The target, a DUF2007 domain-containing protein from Flavobacteriaceae: MKDFEKIFEGSSIAAQQIVSILEENNIEPIIKDETESGRLAGFAPKIINNVQVFVHKNELDKGKAIVTSFEQENV

The starting antibody Fv: VH: QVQLQESGPGLVAPSQSLSITCTVSGFSLNLFGVNWVRQPPGKGLEWLGMISLFGNTGYNSALKSRLSISKDNSKSQVFLKMNSLHTDDTARYYCARLLFGSASYWGQGTTLTVSS VL: DIVLTQSPASLSASVGETVTITCRASGNIGKFLAWYQQKQGKSPQLLVYSVYLLADGVPSRFSGSGSGTQYSLKINSLQPEDFGSYYCQHFIKGRVTFGGGTKLEIK

Co-folded model of the target and the binder:
Amino acid sequence: MKDFEKIFEGSSIAAQQIVSILEENNIEPIIKDETESGRLAGFAPKIINNVQVFVHKNELDKGKAIVTSFEQENV
Amino acid sequence: QVQLQESGPGLVAPSQSLSITCTVSGFSLNLFGVNWVRQPPGKGLEWLGMISLFGNTGYNSALKSRLSISKDNSKSQVFLKMNSLHTDDTARYYCARLLFGSASYWGQGTTLTVSS
Amino acid sequence: DIVLTQSPASLSASVGETVTITCRASGNIGKFLAWYQQKQGKSPQLLVYSVYLLADGVPSRFSGSGSGTQYSLKINSLQPEDFGSYYCQHFIKGRVTFGGGTKLEIK
């Protein structure tokens, strides 16, 4: 958690791709799956488009480059 | 470990069709797209097209009318078809995972010769 | 469609020299430029991505630079294993373009 910054937030599929690419580049991410919402008194459906990916600040340039390129290639 | 391997006919006559299969391992076609690139003898690299994880395709605009790319996710295979072959289509054909920000992964390539 | 023009098309240099290869884009491509090395008889290998980031295992004598439409690959202290062909590459929205290539011969 300390010295980590968020580089991506989005769908489970997109997060899986980004994590796979990060790991291939020897970058170990922290993943937060924020799919639950307690704010709506437990009525909120599971939101699969709320996965957050964090990298250590020392990997931030590469991490941002990977996410930016993924976003340009993804459709 | 990520691997790609091309398999094709080697020799084909002009006006016929080419079919090449790319078999992948170490990653899922449900998560990553695959690109096709060719290289004529002694010449540079030419991108042919790609198929995305969702099955959407993109093609080199100069070759689009002759190209078709498809896949079978369950068999980990991607297929390149090229119609109306010319002798100028003689080249080494590669399948590759070219997505930005990762180590690139290329097959060894398979040589196609278009000759009578 | 973006066109990438590499120069020079070929070049000879001695071991220990510093060489620079250029890639000019027909429009602004930002950071979406990579460099590949291809040794004789082998598949291409990624050297540089996002203009300046070295791929894993690439020696620090390689460096990339540029912005807008002008990009360069620099090789300091040329080694015998550096001979081969070099390609710049651009991609956007699922479309890929390669430069025409630069053949580097070591004297």

The site is largely helical. VH meets the target at Gln17, Ser20, Ile21, Glu24 and Ser69, while VL lies mainly along the stretch from Asp61 to Glu73. Antibody residues always carry VH or VL here, and unmarked residues belong to the target. Numbering is sequential along each chain. Nothing here is measured: structures and outcomes alike are computed.

What does VH F32Y, a hydroxyl added in CDR-H1, do?

Prediction: Computed binding goes up. VH Phe32 rests against Ser20 and Ile21, and tyrosine keeps both contacts while adding a hydrogen bond to Ser20. That bond plausibly explains the gain, even though VL Asp56 loses one to Asn26. This candidate becomes the baseline, the design on which further edits are made.

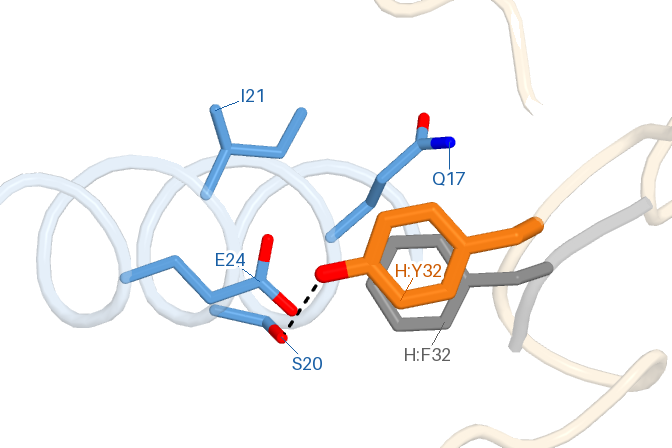
VH F32Y beside Gln17, Ser20, Ile21 and Glu24, with the old side chain gray, the new one orange and target residues blue. Here and below, any dashes link polar atoms that lie close in one sampled model; the description keeps to bonds found in a majority of the models.

How does an acid fare in the same place, with VH Y32E?

Prediction: This is a far poorer predicted binder, and it cannot be placed reliably on the target. Glutamate removes the ring that covers Ser20 and Ile21 and would bring a negative charge near Glu24, either of which could hurt. VH Tyr32 stays.

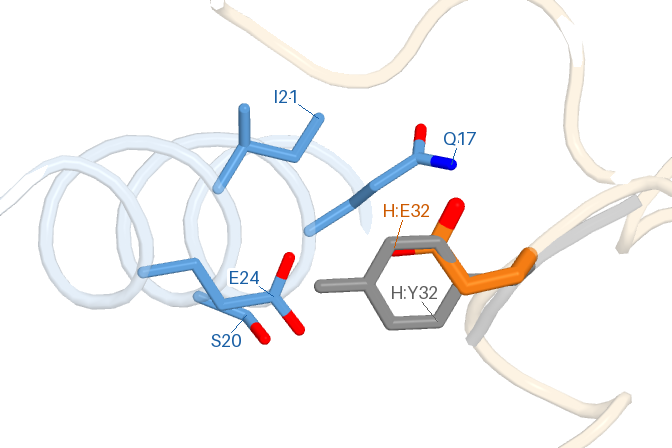
VH Y32E laid onto the baseline pose, with Gln17, Ser20, Ile21 and Glu24.

What about VH L98K with VH S102N, both in CDR-H3?

Prediction: Computed binding goes down sharply, leaving no trustworthy pose. In the baseline, VH Leu98 only grazes Glu73, and VH Ser102 hydrogen-bonds to Asn25. Lysine might seem a natural partner for Glu73, but burying its charge may be costly, and asparagine may not fit where serine does. The pair is dropped without revealing which matters.

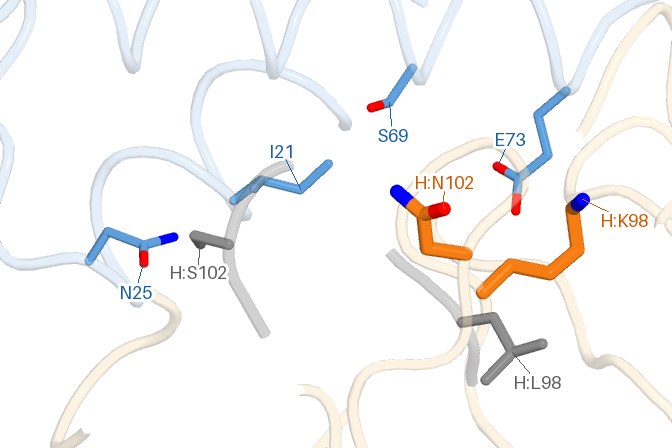
VH L98K and VH S102N laid onto the baseline pose, with Ile21, Asn25, Ser69 and Glu73.

What happens when two rings become branched side chains, in VH F100I and VL Y49V?

Prediction: The candidate is a much poorer predicted binder and is set aside. VH Phe100 lies against Ser69 and makes a backbone hydrogen bond to it, while the framework residue VL Tyr49 covers Ala65. Smaller side chains may leave gaps, though the new complex is too uncertain to show this.

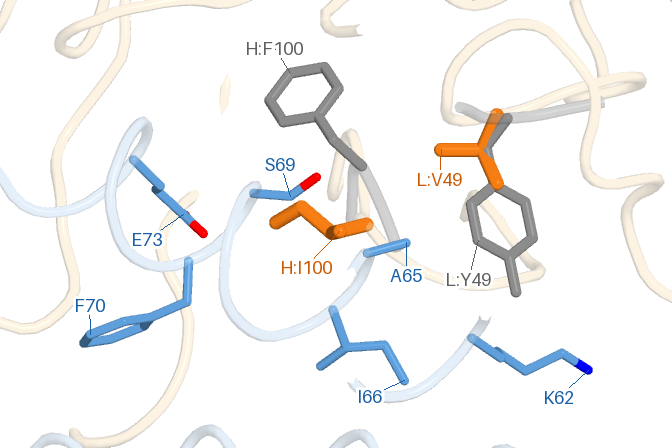
VH F100I and VL Y49V, with Lys62, Ala65, Ile66, Ser69, Phe70 and Glu73.

How does VH R97K do alongside VL Y49D?

Prediction: Computed binding goes far down, with no dependable placement, so neither edit is kept. Lysine retains the charge of VH Arg97 but perhaps not the geometry of its salt bridge to Glu24. Aspartate, meanwhile, offers little to the methyl group of Ala65, which VL Tyr49 touches.

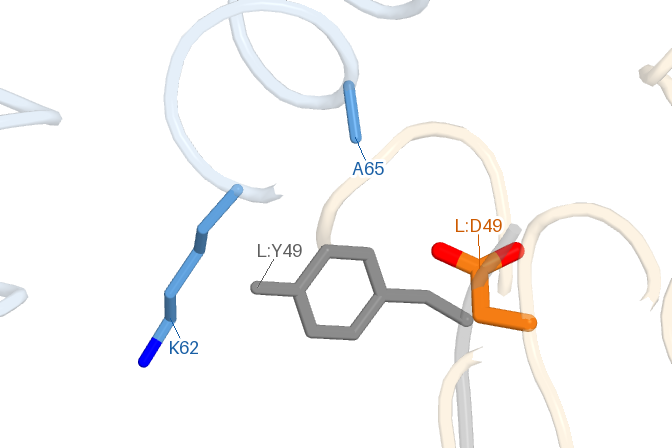
VL Y49D, with Lys62 and Ala65.

And VH L99F together with VL Y49R?

Prediction: This too is a far poorer predicted binder, without a convincing pose. Phenylalanine may crowd the spot where VH Leu99 meets Ile21, and arginine replaces the ring over Ala65 with a flexible, charged chain. Three different replacements of VL Tyr49 now accompany large losses, which suggests the ring matters, although none is tested alone. The baseline stands.

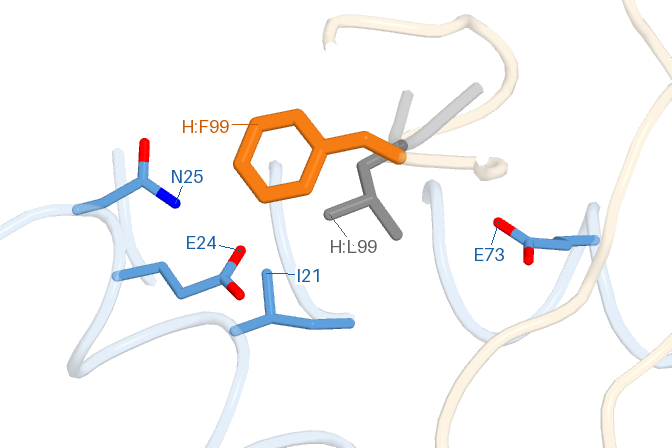
VH L99F, with Ile21, Glu24, Asn25 and Glu73.

What do VH L53H and VH N56Q do in CDR-H2?

Prediction: Computed binding goes up, and both edits join the baseline. VH Leu53 only brushes Ile13, Gln17 and Asn74, whereas histidine sits against Phe70 and makes side-chain and backbone hydrogen bonds with Glu73. VH Asn56 has no lasting contact, but the longer glutamine reaches Val75. Either edit could contribute.

The pose also shifts. VH Leu31 moves from Gln16 and Gln17 onto Ser20 and Ile21, VH Gly33 gains a backbone hydrogen bond to Glu73, and VH Tyr32 gives up its bond to Ser20.

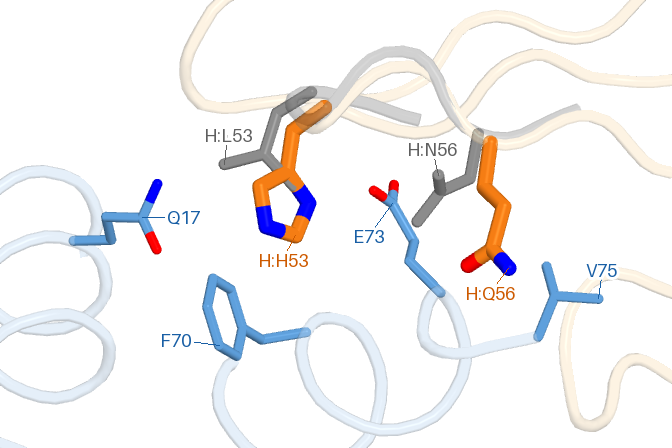
VH L53H and VH N56Q, with the old binder laid onto the new pose beside Gln17, Phe70, Glu73 and Val75.

In this pose, what is the effect of VH F100L?

Prediction: Leucine makes a poorer predicted binder and is not kept. It preserves the ring's contacts with Ile21, Ser69 and Phe70 but loses Ile66 and Glu73. VH His53 and VH Gly101 also lose backbone hydrogen bonds, and VH Gln56 leaves Val75. New interactions, including a salt bridge from VH Arg97 to Glu24, apparently do not compensate.

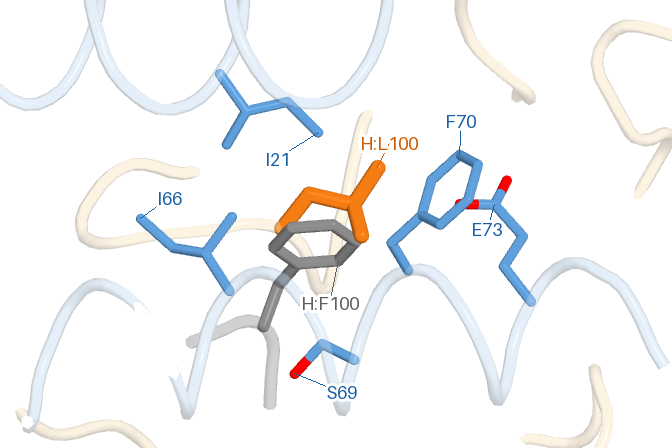
VH F100L, with Ile21, Ile66, Ser69, Phe70 and Glu73.

What comes of combining VH N30T, VH G101A and VH S104D?

Prediction: The result is a better predicted binder and the new baseline. VH Thr30 turns a glancing contact with Gln17 into a backbone hydrogen bond. VH Ala101 keeps glycine's backbone bond to Ser69 and may stiffen the loop, while VH position 104 has no stable contact before or after. Credit cannot be divided among them.

Nearby, VH Tyr32 settles against Glu24, and VH His53 and VH Leu98 against Glu73, which loses its bond to VH Gly33. The VH Phe100 ring moves off Ile21 and Ser69 to lie along Lys62, Ala65 and Ile66.

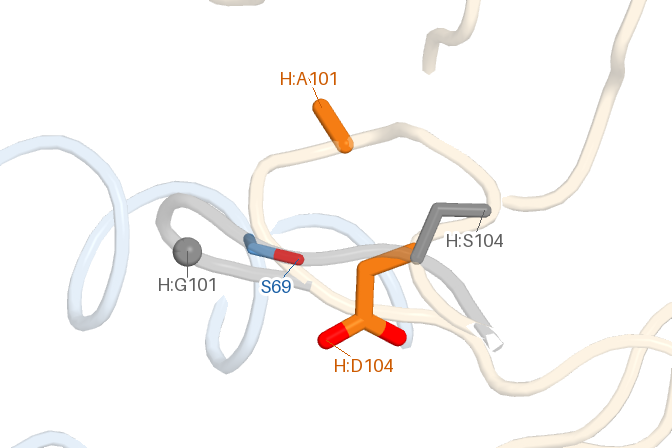
VH G101A and VH S104D, with the old binder laid onto the new pose beside Ser69.

What if VH F100A trims that ring to a methyl group?

Prediction: Computed binding is essentially unchanged, and the baseline keeps phenylalanine. Alanine still touches Ala65 and Ile66, but lacks the Lys62 contact and the backbone bond to Ser69. VL Phe32 picks up Ser69, while VL Gly94 loses a backbone bond to Gln72. In this setting, the ring seems dispensable.

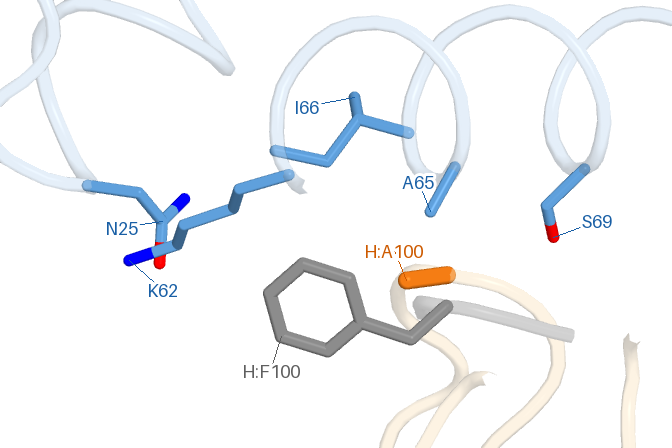
VH F100A, with Asn25, Lys62, Ala65, Ile66 and Ser69.

How does a positive charge in CDR-L2, VL Y52K, play out?

Prediction: Computed binding goes down steeply, and the edit is discarded. VL Tyr52 only skims Asp61, so lysine might be expected to add a salt bridge, yet no reliable complex emerges. That faint contact does not explain so large a loss.

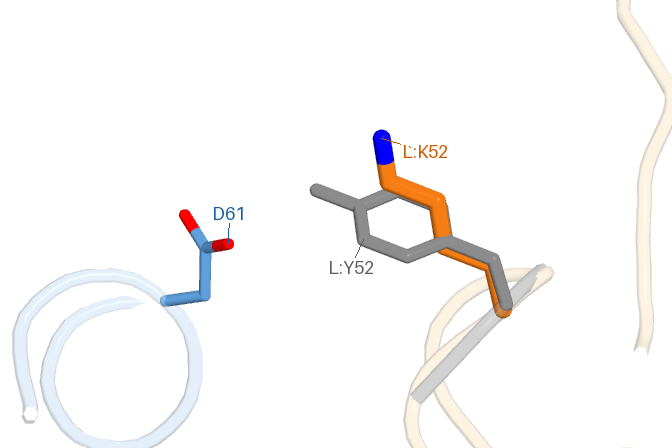
VL Y52K laid onto the baseline pose, with Asp61.

What if VL Y52K comes with VH F54Y and VL D56E?

Prediction: The trio is a far poorer predicted binder with no settled pose, so the baseline holds. Tyrosine adds a hydroxyl where VH Phe54 meets Glu73 and Asn74, and glutamate lengthens VL Asp56, which forms a salt bridge with Lys62. Since VL Y52K causes a large loss by itself, little can be inferred about its companions.

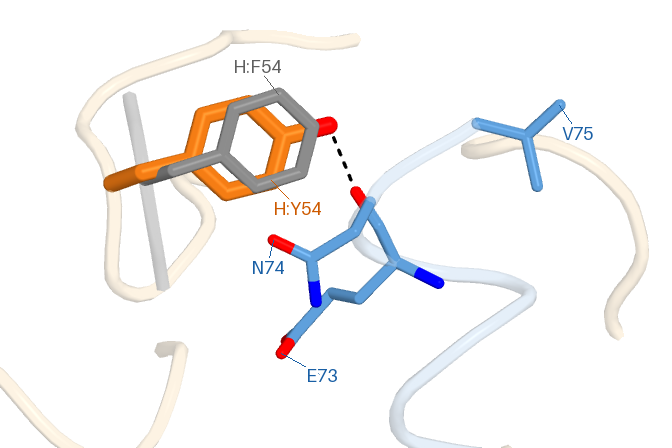
VH F54Y, with Glu73, Asn74 and Val75.

How does an amide compare with the histidine ring, in VH H53N?

Prediction: Computed binding goes down. Asparagine hydrogen-bonds to Gln17 and Asn74, but gives up histidine's bonds to Glu73 and its packing against Phe70 and Glu73. Neighbors rearrange too: VH Phe54 trades Glu73 for Gln17 and Phe70, VH Leu31 loses Ile21, and VH Leu99 loses Ile66. Histidine stays, and probably suits this spot because it combines a flat ring with polar atoms, which neither leucine nor asparagine does.

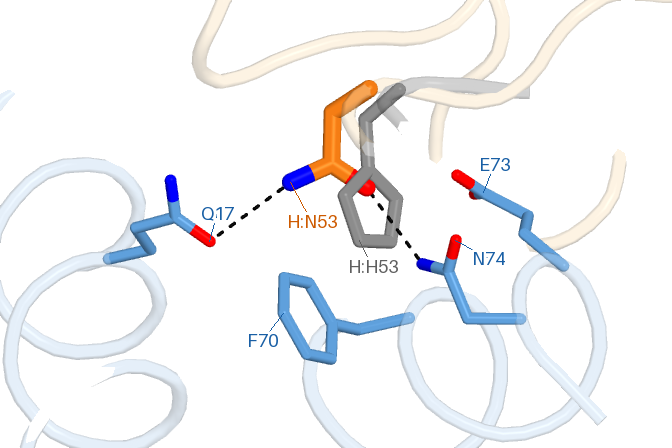
VH H53N, with Gln17, Phe70, Glu73 and Asn74.

What does VH F100A do when paired with VL I92G?

Prediction: This candidate is a much poorer predicted binder and is dropped. Its placement is uncertain. Removing the ring from Lys62, Ala65 and Ile66 is tolerated alone, which points to VL I92G or the combination. VL Ile92 hardly reaches Gln72, but glycine could loosen CDR-L3, whose backbone hydrogen-bonds to that residue.

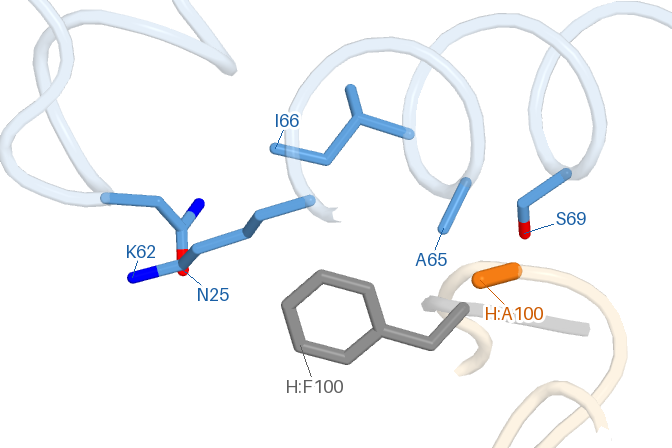
VH F100A laid onto the baseline pose, with Asn25, Lys62, Ala65, Ile66 and Ser69.

Where do VH F54N and VL V96A lead?

Prediction: Computed binding goes up, and both edits are kept. VH Phe54 leans on Glu73 and Asn74, whereas asparagine hydrogen-bonds to Asn74, plausibly a better match for this polar patch. VL position 96 makes no persistent contact in either form, but VL Lys93 in the same loop gains a backbone-to-backbone bond with Gln72, so an indirect contribution is possible.

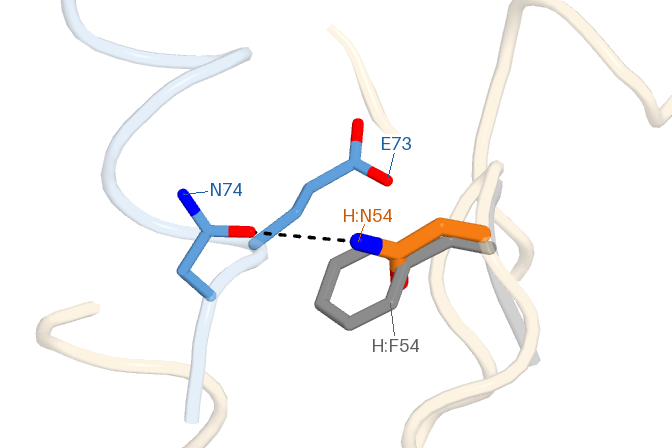
VH F54N, with Glu73 and Asn74.

That candidate is the best overall, and a far better predicted binder than the start. It carries VH N30T, F32Y, L53H, F54N, N56Q, G101A and S104D, plus VL V96A.

Its sequence: VH: QVQLQESGPGLVAPSQSLSITCTVSGFSLTLYGVNWVRQPPGKGLEWLGMISHNGQTGYNSALKSRLSISKDNSKSQVFLKMNSLHTDDTARYYCARLLFASADYWGQGTTLTVSS VL: DIVLTQSPASLSASVGETVTITCRASGNIGKFLAWYQQKQGKSPQLLVYSVYLLADGVPSRFSGSGSGTQYSLKINSLQPEDFGSYYCQHFIKGRATFGGGTKLEIK

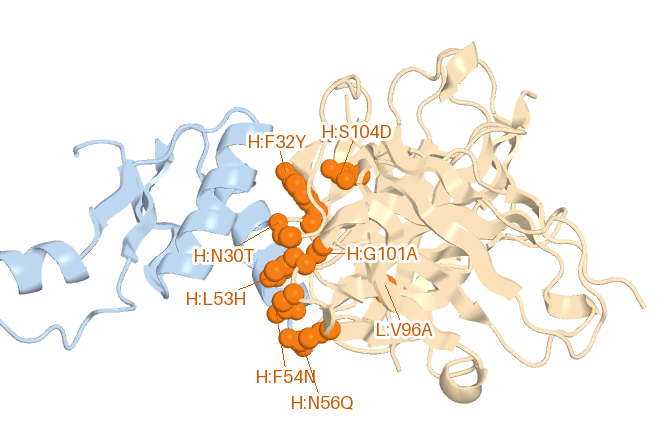
The final complex, with the target pale blue, the binder pale orange and side chains that differ from the start as orange spheres.

For this target, the predictions favor a polar CDR-H2 facing Phe70 through Val75. The clearest preference is a hydrogen-bonding ring, VH His53, against Phe70 and Glu73. The amides VH Asn54 and VH Gln56 reach Asn74 and Val75, though each is supported only as part of a pair. In CDR-H1, they favor tyrosine at VH position 32, which ends up against Ile21 and hydrogen-bonded to Glu24 and Asn25.

Nonpolar surfaces from VH Leu99, VH Phe100 and VL Tyr49 cover Ala65 and Ile66, flanked by backbone bonds to Ser69 and Gln72 and the salt bridge from VL Asp56 to Lys62. Size alone is no guide at VH position 100, where leucine loses ground on one baseline and alanine holds level on another.

The predictions argue against an acid at VH position 32, asparagine at VH position 53 and lysine at VL position 52. Less directly, they warn against replacing VL Tyr49 or putting glycine at VL position 92. Even a residue that scarcely meets the target may not be free to change.